A nanobody against a response regulator from Acetobacteraceae

The surface we are looking at is one face of a helix, together with a nearby loop and the start of a second helix. It belongs to our target, a response regulator from Acetobacteraceae, and the binder modelled against it was a nanobody. Nothing was measured in a laboratory: the structures were predictions, and every outcome was judged from the computed interface.

This was the target: MDNRVLAGRVVLVADDEPMILEILAEHCASLDMTVFEAGDGVQALRLVEARPEIEIVVTDVRMPGLDGPSLVERASSIRPDLKVIFVTGYTTYRSSVWPILRKPFDLDQLETALCRALTEAGSTQE

And this was the starting nanobody: DVQLVESGGGLVQPGGSLRLSCAASESDYFKPDLAWYRQGPGEQRELVAVILMHGHAVYADSVKGRFTISRDNAKNMVYLLMSNLRPEDTAVYYCNRMLEHPWGQGTQVTVSS

A model of the two together, with the target as the first chain:
């Protein structure tokens, strides 16, 4: 996968498990992306509000307090152009709007999802 | 099917060191992100360390600063160097791709005075 497409693009990763958060952030950094990290949905929402350069949010579905779907609902109302990828392990969560990346996944799967979300005009998700 | 063989475990005193090794029967099996897991008595298997494809390592807080994951792509091997071992590190240790099956038999690490 040609990572030049993602270089310099700005992602927020949100997960309440610190090791998973670090892994997601390092995967994105390996693609030369600019990475913001949030350990919960409230922190993630604050970053979306404070950082207009964020183009896409990669968020866990289940987080204590403000969960992924609630984060995305609020973030999308503030930033209608914001792109979203959900990541999930054991949930039966489904979205007709946003792609879902199931854990476990490798770098190629994450890269493909990021490229599709950030470069596709006319994506069926929109 | 791939076979995974973990080795290098044993009985060690607290403060001691061990180096675990893991081999896979398929070449390039360890090209993606690689992980060590452990399962203590009566516990669920937990992620301990990950080495990403580009070489960056991520560790569980309980082992940061004491454990080092590495790989040797030429030998198709992954390693876990464990230093300053504690009784709570007692577990069966397993290697694999992150959250992948199948599992090997693991290698027992016992830390006891």
């Amino acid at each position: 996968m040609d990572n030049r497409v993602l270089a310099g693009r700005v992602v927020l990763v949100a997960d309440d498990e610190p090791m998973i958060l670090e892994i997601l952030a390092e995967h994105c950094a390996s693609l030369d992306m600019t990475v913001f990290e949030a350990g919960d949905g409230v922190q993630a929402l604050r970053l979306v509000e404070a950082r207009p350069e964020i183009e896409i949010v990669v968020t866990d579905v289940r987080m204590p307090g403000l969960d992924g779907p609630s984060l995305v609902e609020r973030a999308s109302s503030i930033r209608p152009d914001l792109k979203v990828i959900f990541v999930t392990g054991y949930t039966t969560y489904r979205s007709s709007v946003w792609p879902i990346l199931r854990k476990p996944f490798d770098l190629d799967q994450l890269e493909t999802a990021l490229c599709r979300a950030l470069t596709e005009a006319g994506s069926t998700q929109e | 099917d791939v076979q995974l063989v973990e080795s290098g475990g044993g009985l060690v005193q607290p403060g001691g060191s061990l180096r675990l090794s893991c081999a896979a029967s398929e070449s390039d099996y360890f090209k993606p992100d690689l992980a060590w897991y452990r399962q203590g008595p009566g516990e669920q298997r937990e992620l301990v360390a990950v080495i990403l494809m580009h070489g960056h390592a991520v560790y569980a807080d309980s082992v940061k600063g004491r454990f080092t994951i590495s790989r040797d792509n030429a030998k198709n091997m992954v390693y876990l160097l464990m230093s300053n071992l504690r009784p709570e590190d007692t577990a069966v240790y397993y290697c694999n791709r992150m959250l992948e099956h199948p599992w090997g038999q693991g290698t027992q690490v016992t830390v006891s005075s």

Residues are numbered straight along each chain, without an antibody numbering scheme. All changes were in the nanobody, and each mutant was made from the best design up to that point, which I'll call the parent sequence.

The first mutant changed Leu52 to Gln in CDR2 and Leu99 to Lys in CDR3. The starting nanobody could not be placed reliably on the target, so neither leucine had known contacts. Predicted binding was reduced. The mutant's placement was also uncertain, leaving no structural explanation, and both leucines stayed.

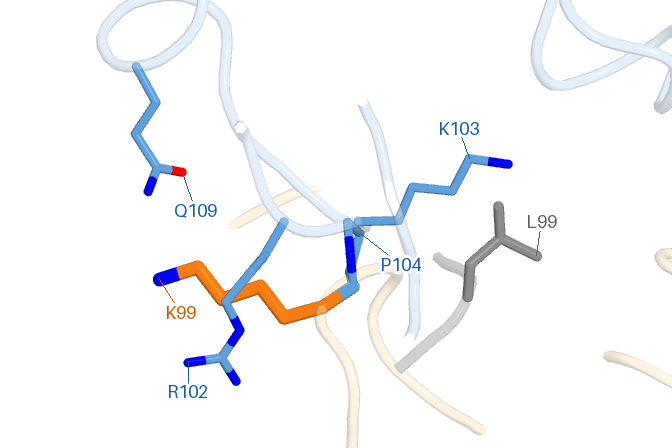
Leu99 to Lys near target Lys103 and Pro104, with the old binder laid onto the new pose; the old side chain is gray, the new one orange and target residues blue. Dashes in these pictures mark polar contacts in a single prediction; a bond that most other predictions lack is treated as absent in the text.

Next came His56 to Lys and Val58 to Ile, both in CDR2, again with no earlier contacts to go on. The calculation favored the pair, and it became the parent sequence. Now there was a well-defined complex: Lys56 formed a salt bridge with target Glu26, and Ile58 lay against target Met19, Glu22 and Ile23. A positive charge beside an acid and extra hydrocarbon over a greasy patch could both have helped.

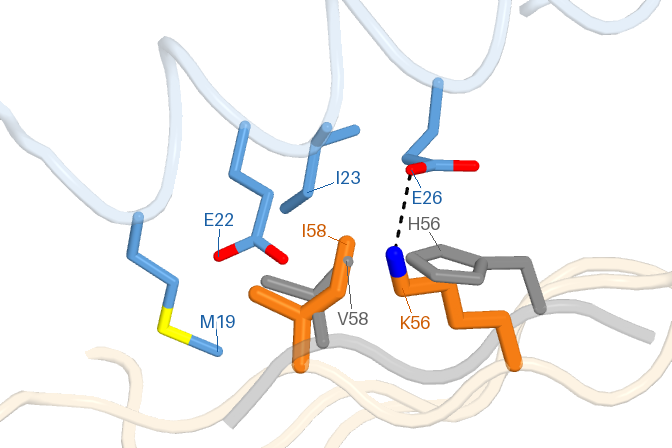
Val58 to Ile and His56 to Lys, with target Met19, Glu22, Ile23 and Glu26.

Asp33 to Asn, in CDR1, was then paired with His54 to Arg, in CDR2. Asp33 had a hydrogen bond to target His27, while His54 only grazed target Glu26 and Ser30. Predicted affinity fell sharply, and the pair was dropped. No dependable complex remained. This parent may have relied on the aspartate's hydrogen bond, but the two effects could not be separated.

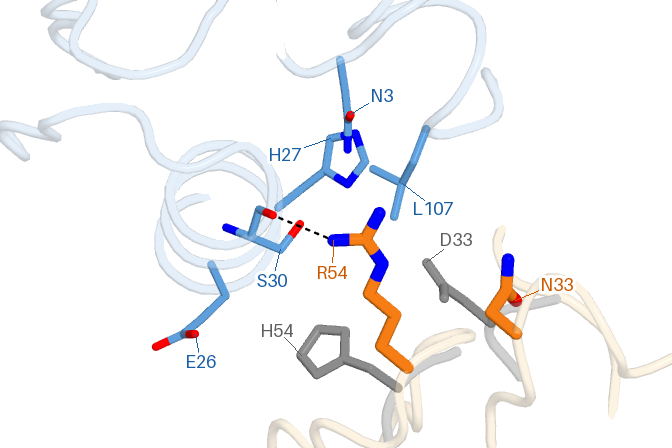
His54 to Arg and Asp33 to Asn, with target Glu26, His27, Ser30 and Leu107.

The following mutant carried Val50 to Ala and Ile58 to Val. Both old residues rested on target Met19 and Ile23, and Ile58 also reached target Glu22. It was predicted to bind much more weakly and was set aside. Its position on the target was unclear, plausibly because trimming both side chains left too little cover for the helix's hydrophobic patch.

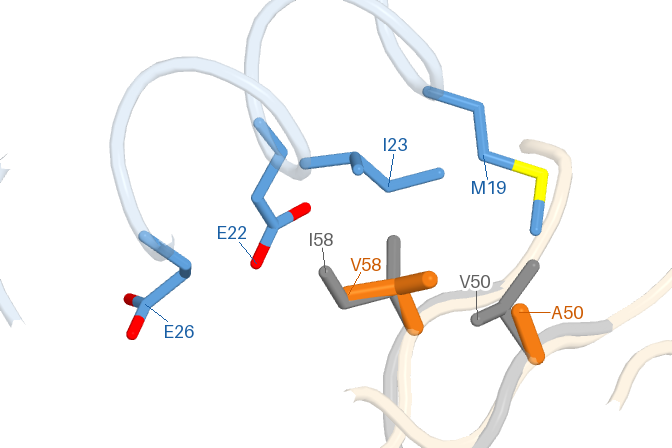
Ile58 to Val and Val50 to Ala, laid onto the earlier pose beside target Met19, Glu22 and Ile23.

Then came Leu52 to Ile with Ile58 to Tyr. Leu52 sat against target Glu26 and His27, along the helix from the patch under Ile58. The calculation strongly disfavored this mutant, so the parent sequence stood. With no trustworthy placement, I can only suggest a problem of shape: isoleucine branches closer to the backbone than leucine, and tyrosine brings a bulky ring.

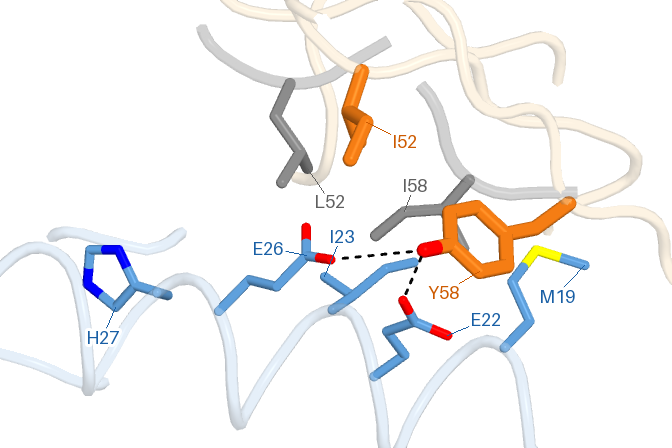
Ile58 to Tyr and Leu52 to Ile, with target Met19, Ile23, Glu26 and His27.

Val50 to Pro was tried alone, replacing a side chain that touched target Met19 and Ile23. Predicted binding was weaker, and valine stayed. The nanobody no longer docked convincingly. Proline lacks a backbone amide hydrogen and may have distorted the strand that carries this position.

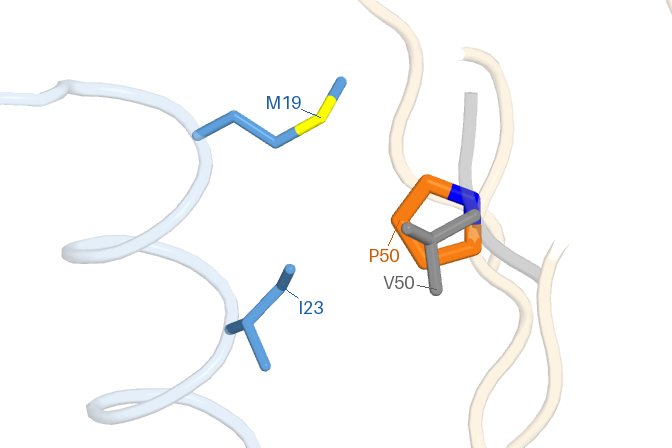
Val50 to Pro, with target Met19 and Ile23.

Another mutant combined Leu52 to Pro with Lys56 to Arg. The leucine contacted target Glu26 and His27, and the lysine was salt-bridged to that same glutamate. Predicted affinity fell, and neither change was kept. The geometry was unresolved. Arginine preserves the charge, so either its different shape or proline's constraint on the backbone could have been responsible.

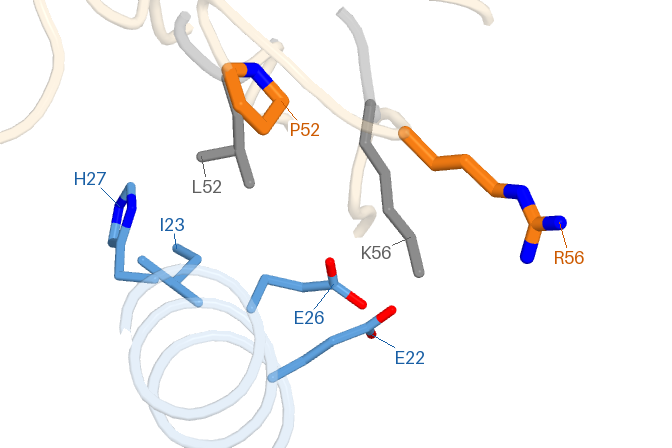
Leu52 to Pro and Lys56 to Arg, laid onto the earlier pose beside target Glu22, Glu26 and His27.

Val50 to Thr and Leu52 to Ala came next, at positions that together covered target Met19, Ile23, Glu26 and His27. Predicted binding was greatly reduced, and the mutant was discarded. It had no clear binding mode. A hydroxyl facing hydrophobic residues and a side chain cut back to a methyl would both be expected to loosen the fit.

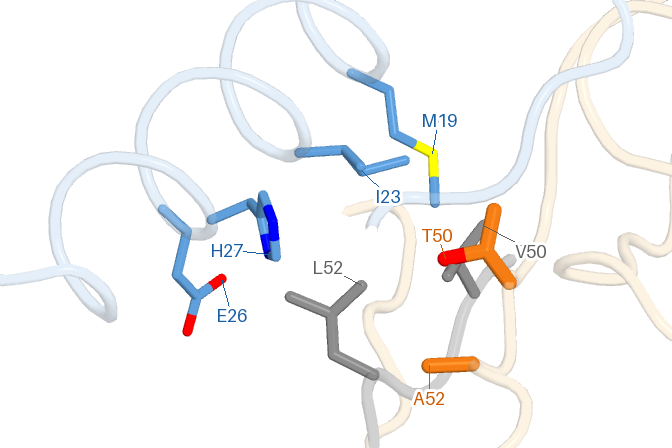
Val50 to Thr and Leu52 to Ala, with target Met19, Ile23, Glu26 and His27.

The next pair was Ile58 to Ala and Tyr59 to Val. Ile58 lay across target Met19, Glu22 and Ile23, whereas Tyr59 just brushed the methionine. Predicted binding was far weaker, leaving the parent sequence in place. No reliable complex emerged. Losing the isoleucine's bulk seems the likelier cause, though the tyrosine may have supported the nanobody's own fold.

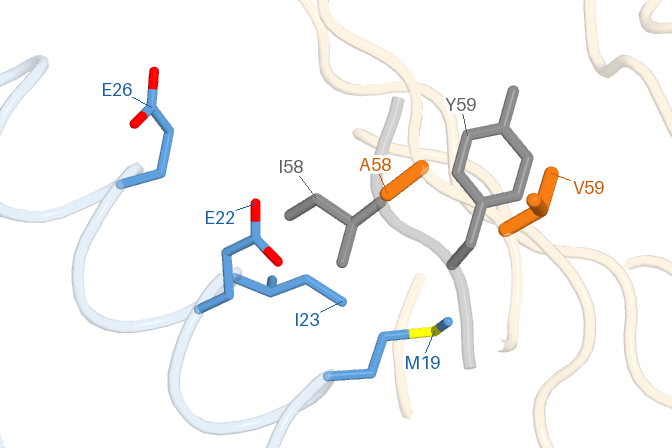
Ile58 to Ala and Tyr59 to Val, with target Met19, Glu22 and Ile23.

Ile58 to Glu was tested with His101 to Tyr. The isoleucine covered the same helical patch, and His101, in CDR3, had no consistent partner. This combination was heavily disfavored by the calculation and went no further. Its contacts could not be assigned, but a glutamate here would probably face both hydrophobic surface and the like charge of target Glu22.

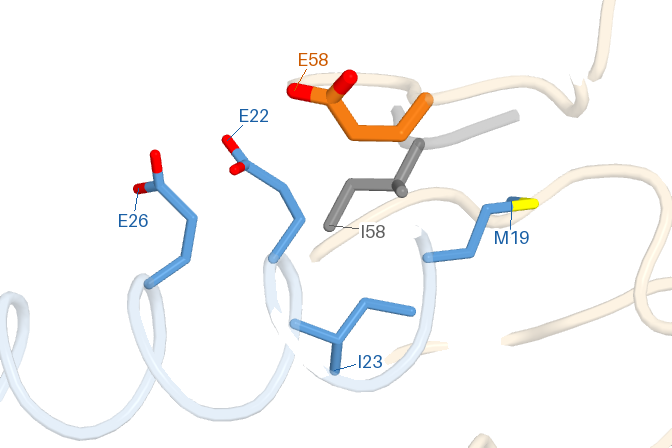
Ile58 to Glu, with target Met19, Glu22, Ile23 and Glu26.

A single change followed, Lys56 to Asp, at the residue paired with target Glu26. Predicted affinity fell steeply, and lysine was retained. The mutant found no settled position. Most likely, the short acidic side chain turned an attraction into repulsion from target Glu22 and Glu26.

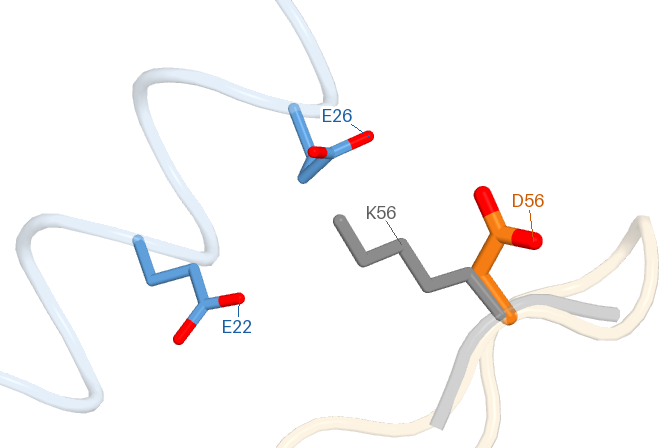
Lys56 to Asp, laid onto the earlier pose beside target Glu22 and Glu26.

Leu52 to Met was then combined with Leu99 to Phe. Leu52 touched target Glu26 and His27, and Leu99 touched Lys103 and Pro104 in the target's loop. Predicted binding was improved, and both changes were carried forward. Met52 kept the same partners, while Phe99 met target Ile20, Pro104 and Phe105. The ring may have filled the hydrophobic space between helix and loop better, although flexible methionine could also have contributed.

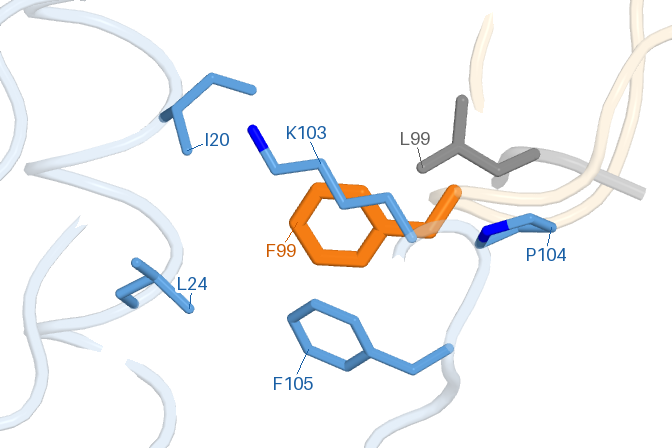
Leu99 to Phe, with target Ile20, Leu24, Lys103, Pro104 and Phe105.

Next door, Glu100 to Leu replaced a residue in only glancing contact with target Pro104. Predicted affinity rose, giving a new parent sequence. Leu100 settled against target Pro104 and Phe105, Phe99 reached target Leu24 and Leu107, and the nanobody's Arg97 gained a salt bridge with target Asp106. In exchange, Asp33 lost its hydrogen bond to target His27, Val50 left target Met19, and Phe99 left target Pro104. Swapping an acid for hydrocarbon probably let CDR3 sit more snugly against a loop that is both hydrophobic and acidic.

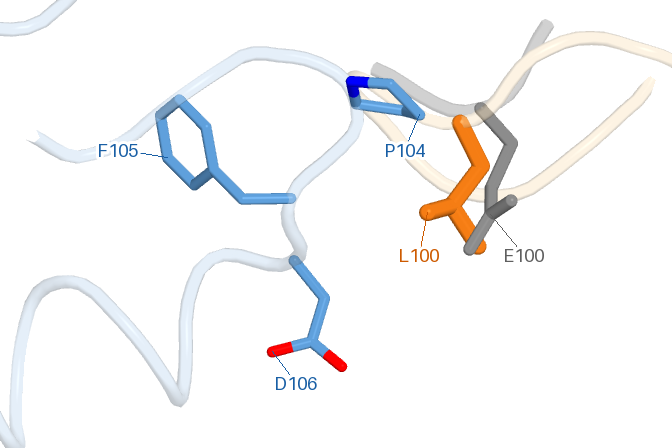
Glu100 to Leu, with target Pro104, Phe105 and Asp106.

Then came Lys56 to Gln with His101 to Tyr. Lys56 still bridged to target Glu26, and His101 by now leaned on target Pro104. The mutant was predicted to bind far more weakly and was dropped. Gln56 still touched the glutamate but could not form a salt bridge, and Tyr101 made no lasting contact. The missing charge was a plausible cause, though it was not tested alone here.

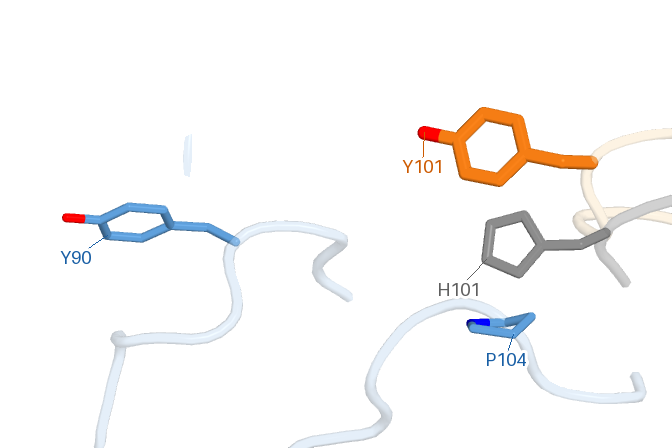
His101 to Tyr, with target Tyr90 and Pro104.

Asp33 to Asn returned, this time with Met98 to Val. Asp33 now only skimmed target Leu107, and Met98 rested on target Ile23. Predicted binding was stronger, and this became the parent sequence. Asn33 remained marginal, Val98 contacted both Ile23 and Leu107 of the target, and Leu100 traded target Pro104 for Asp106. Compact valine may have fitted better between the helices, and the aspartate no longer had a hydrogen bond with the target to lose.

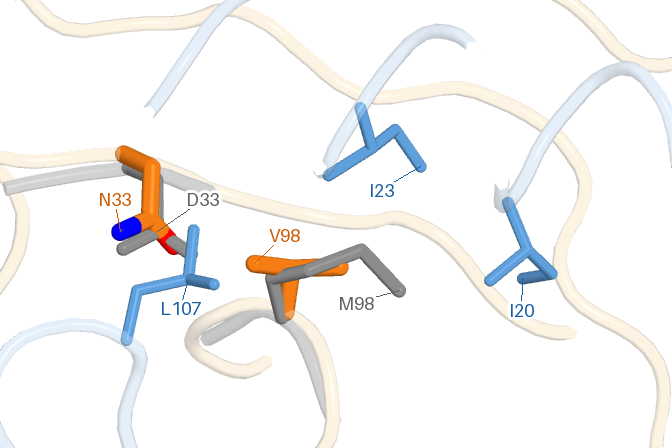
Met98 to Val and Asp33 to Asn, with target Ile20, Ile23 and Leu107.

The next mutant changed Arg97 to Leu and Val98 to Ile. Arg97 was paired with target Asp106, and Val98 sat on target Ile23 and Leu107. There was a large fall in predicted affinity, so both old residues stayed. Leu97 had no stable contact, and Ile98 only grazed target Ile23, Phe105 and Leu107. Leu100 regained target Pro104, while Phe99 lost a contact with target Lys103. The broken salt bridge, the extra bulk at position 98, or both may have unseated CDR3.

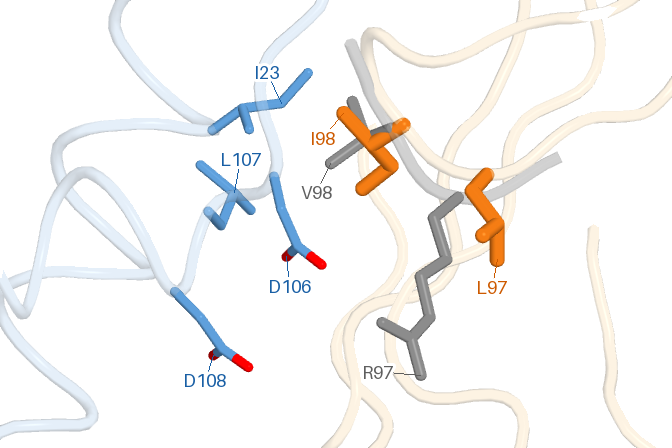
Val98 to Ile and Arg97 to Leu, with target Ile23, Asp106 and Leu107.

His54 to Arg was then tried by itself, where the histidine lightly touched target Ser30. This mutant was predicted to bind more tightly and was adopted. Arg54 formed a salt bridge with target Glu26 and lay along target Ala29 and Ser30, while Lys56 picked up target Glu22. A long, positive side chain apparently suited the acidic helix. The same change had been part of a strongly disfavored pair earlier, so its effect may depend on the surrounding sequence.

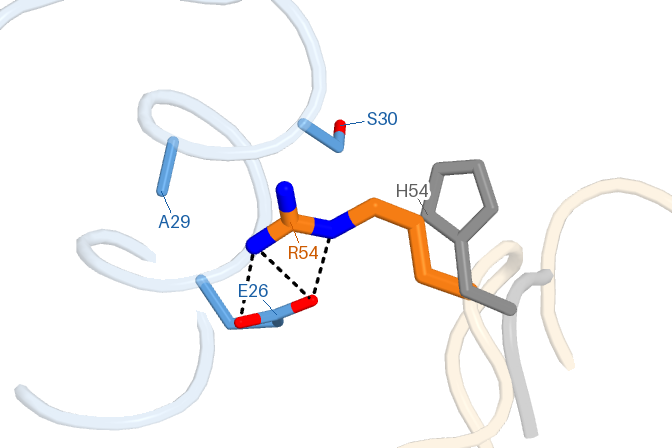
His54 to Arg, with target Glu26, Ala29 and Ser30.

His101 to Gly removed a side chain that rested on target Pro104. Predicted binding was essentially unchanged, and the parent sequence was kept. Glycine made no persistent contact, which suggests the histidine's contribution was small. That also points toward Lys56 to Gln as the costly change in the mutant that paired it with His101 to Tyr, though tyrosine could have carried its own penalty.

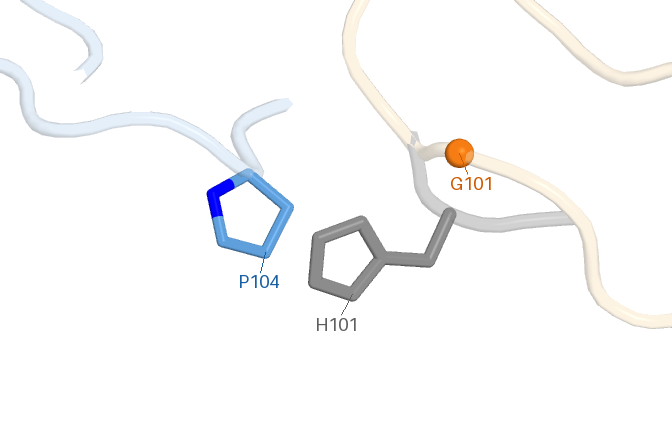
His101 to Gly, with target Pro104.

Arg54 to Lys was paired with Tyr59 to Ile. Arg54 bridged to target Glu26 and touched target Ala29 and Ser30, while Tyr59 sat at the edge of target Met19. The calculation showed no real preference, and the parent sequence stayed. Lys54 kept the serine contact and bridged to target Asp32 instead, and Ile59 was as peripheral as the tyrosine. One salt bridge seems to have stood in for another.

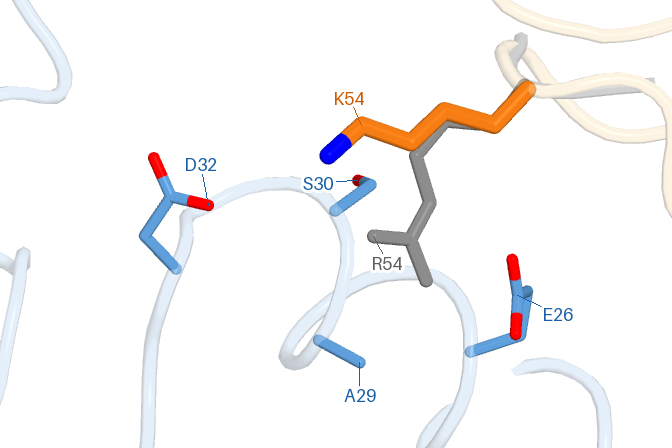
Arg54 to Lys, with target Glu26, Ala29, Ser30 and Asp32.

The best design was therefore the one that emerged when His54 to Arg was made alone. It also carried Asp33 to Asn, Leu52 to Met, His56 to Lys, Val58 to Ile, Met98 to Val, Leu99 to Phe and Glu100 to Leu. Its predicted binding was far stronger than at the start, and its interface was modelled with confidence.

This was its sequence: DVQLVESGGGLVQPGGSLRLSCAASESDYFKPNLAWYRQGPGEQRELVAVIMMRGKAIYADSVKGRFTISRDNAKNMVYLLMSNLRPEDTAVYYCNRVFLHPWGQGTQVTVSS

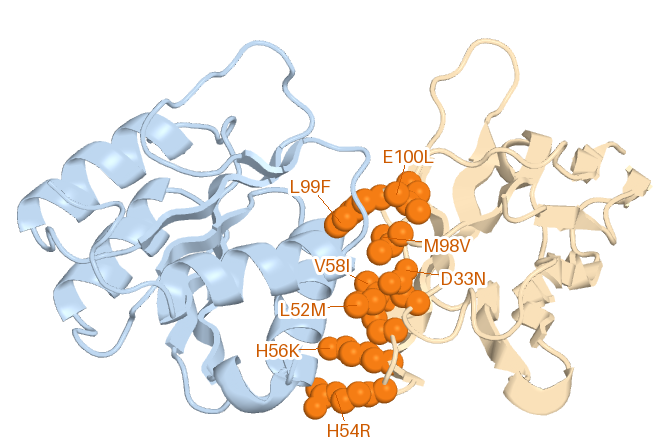
The whole final complex, with the target pale blue, the binder pale orange and side chains that differ from the start as orange spheres.

So what did this target want? Along its helix, the predictions favored a hydrophobic center with positive charges beside it. The nanobody's Val50, Met52 and Ile58 gathered around target Ile23, with framework Leu47 on target Met19. Arg54 paired with target Glu26, and Lys56 ended up salt-bridged to target Glu22. Lysine appeared to serve at position 54 as well.

Toward the target's loop, the predictions favored the same mixture in CDR3. Arg97 paired with target Asp106, followed by a compact Val98, an aromatic Phe99 and an aliphatic Leu100. The phenylalanine spanned target Ile20, Ile23, Leu24, Lys103, Phe105 and Leu107, and its backbone formed a hydrogen bond with that of target Phe105. Nanobody positions 59 and 101 seemed to contribute little.

The clearest things to avoid, by the calculation, were an acid at nanobody position 56 and proline at 50. Mutants that removed the positive charge at 56 or 97, or put smaller or more polar residues at 50, 52 or 58, were also disfavored, although that evidence came from paired changes.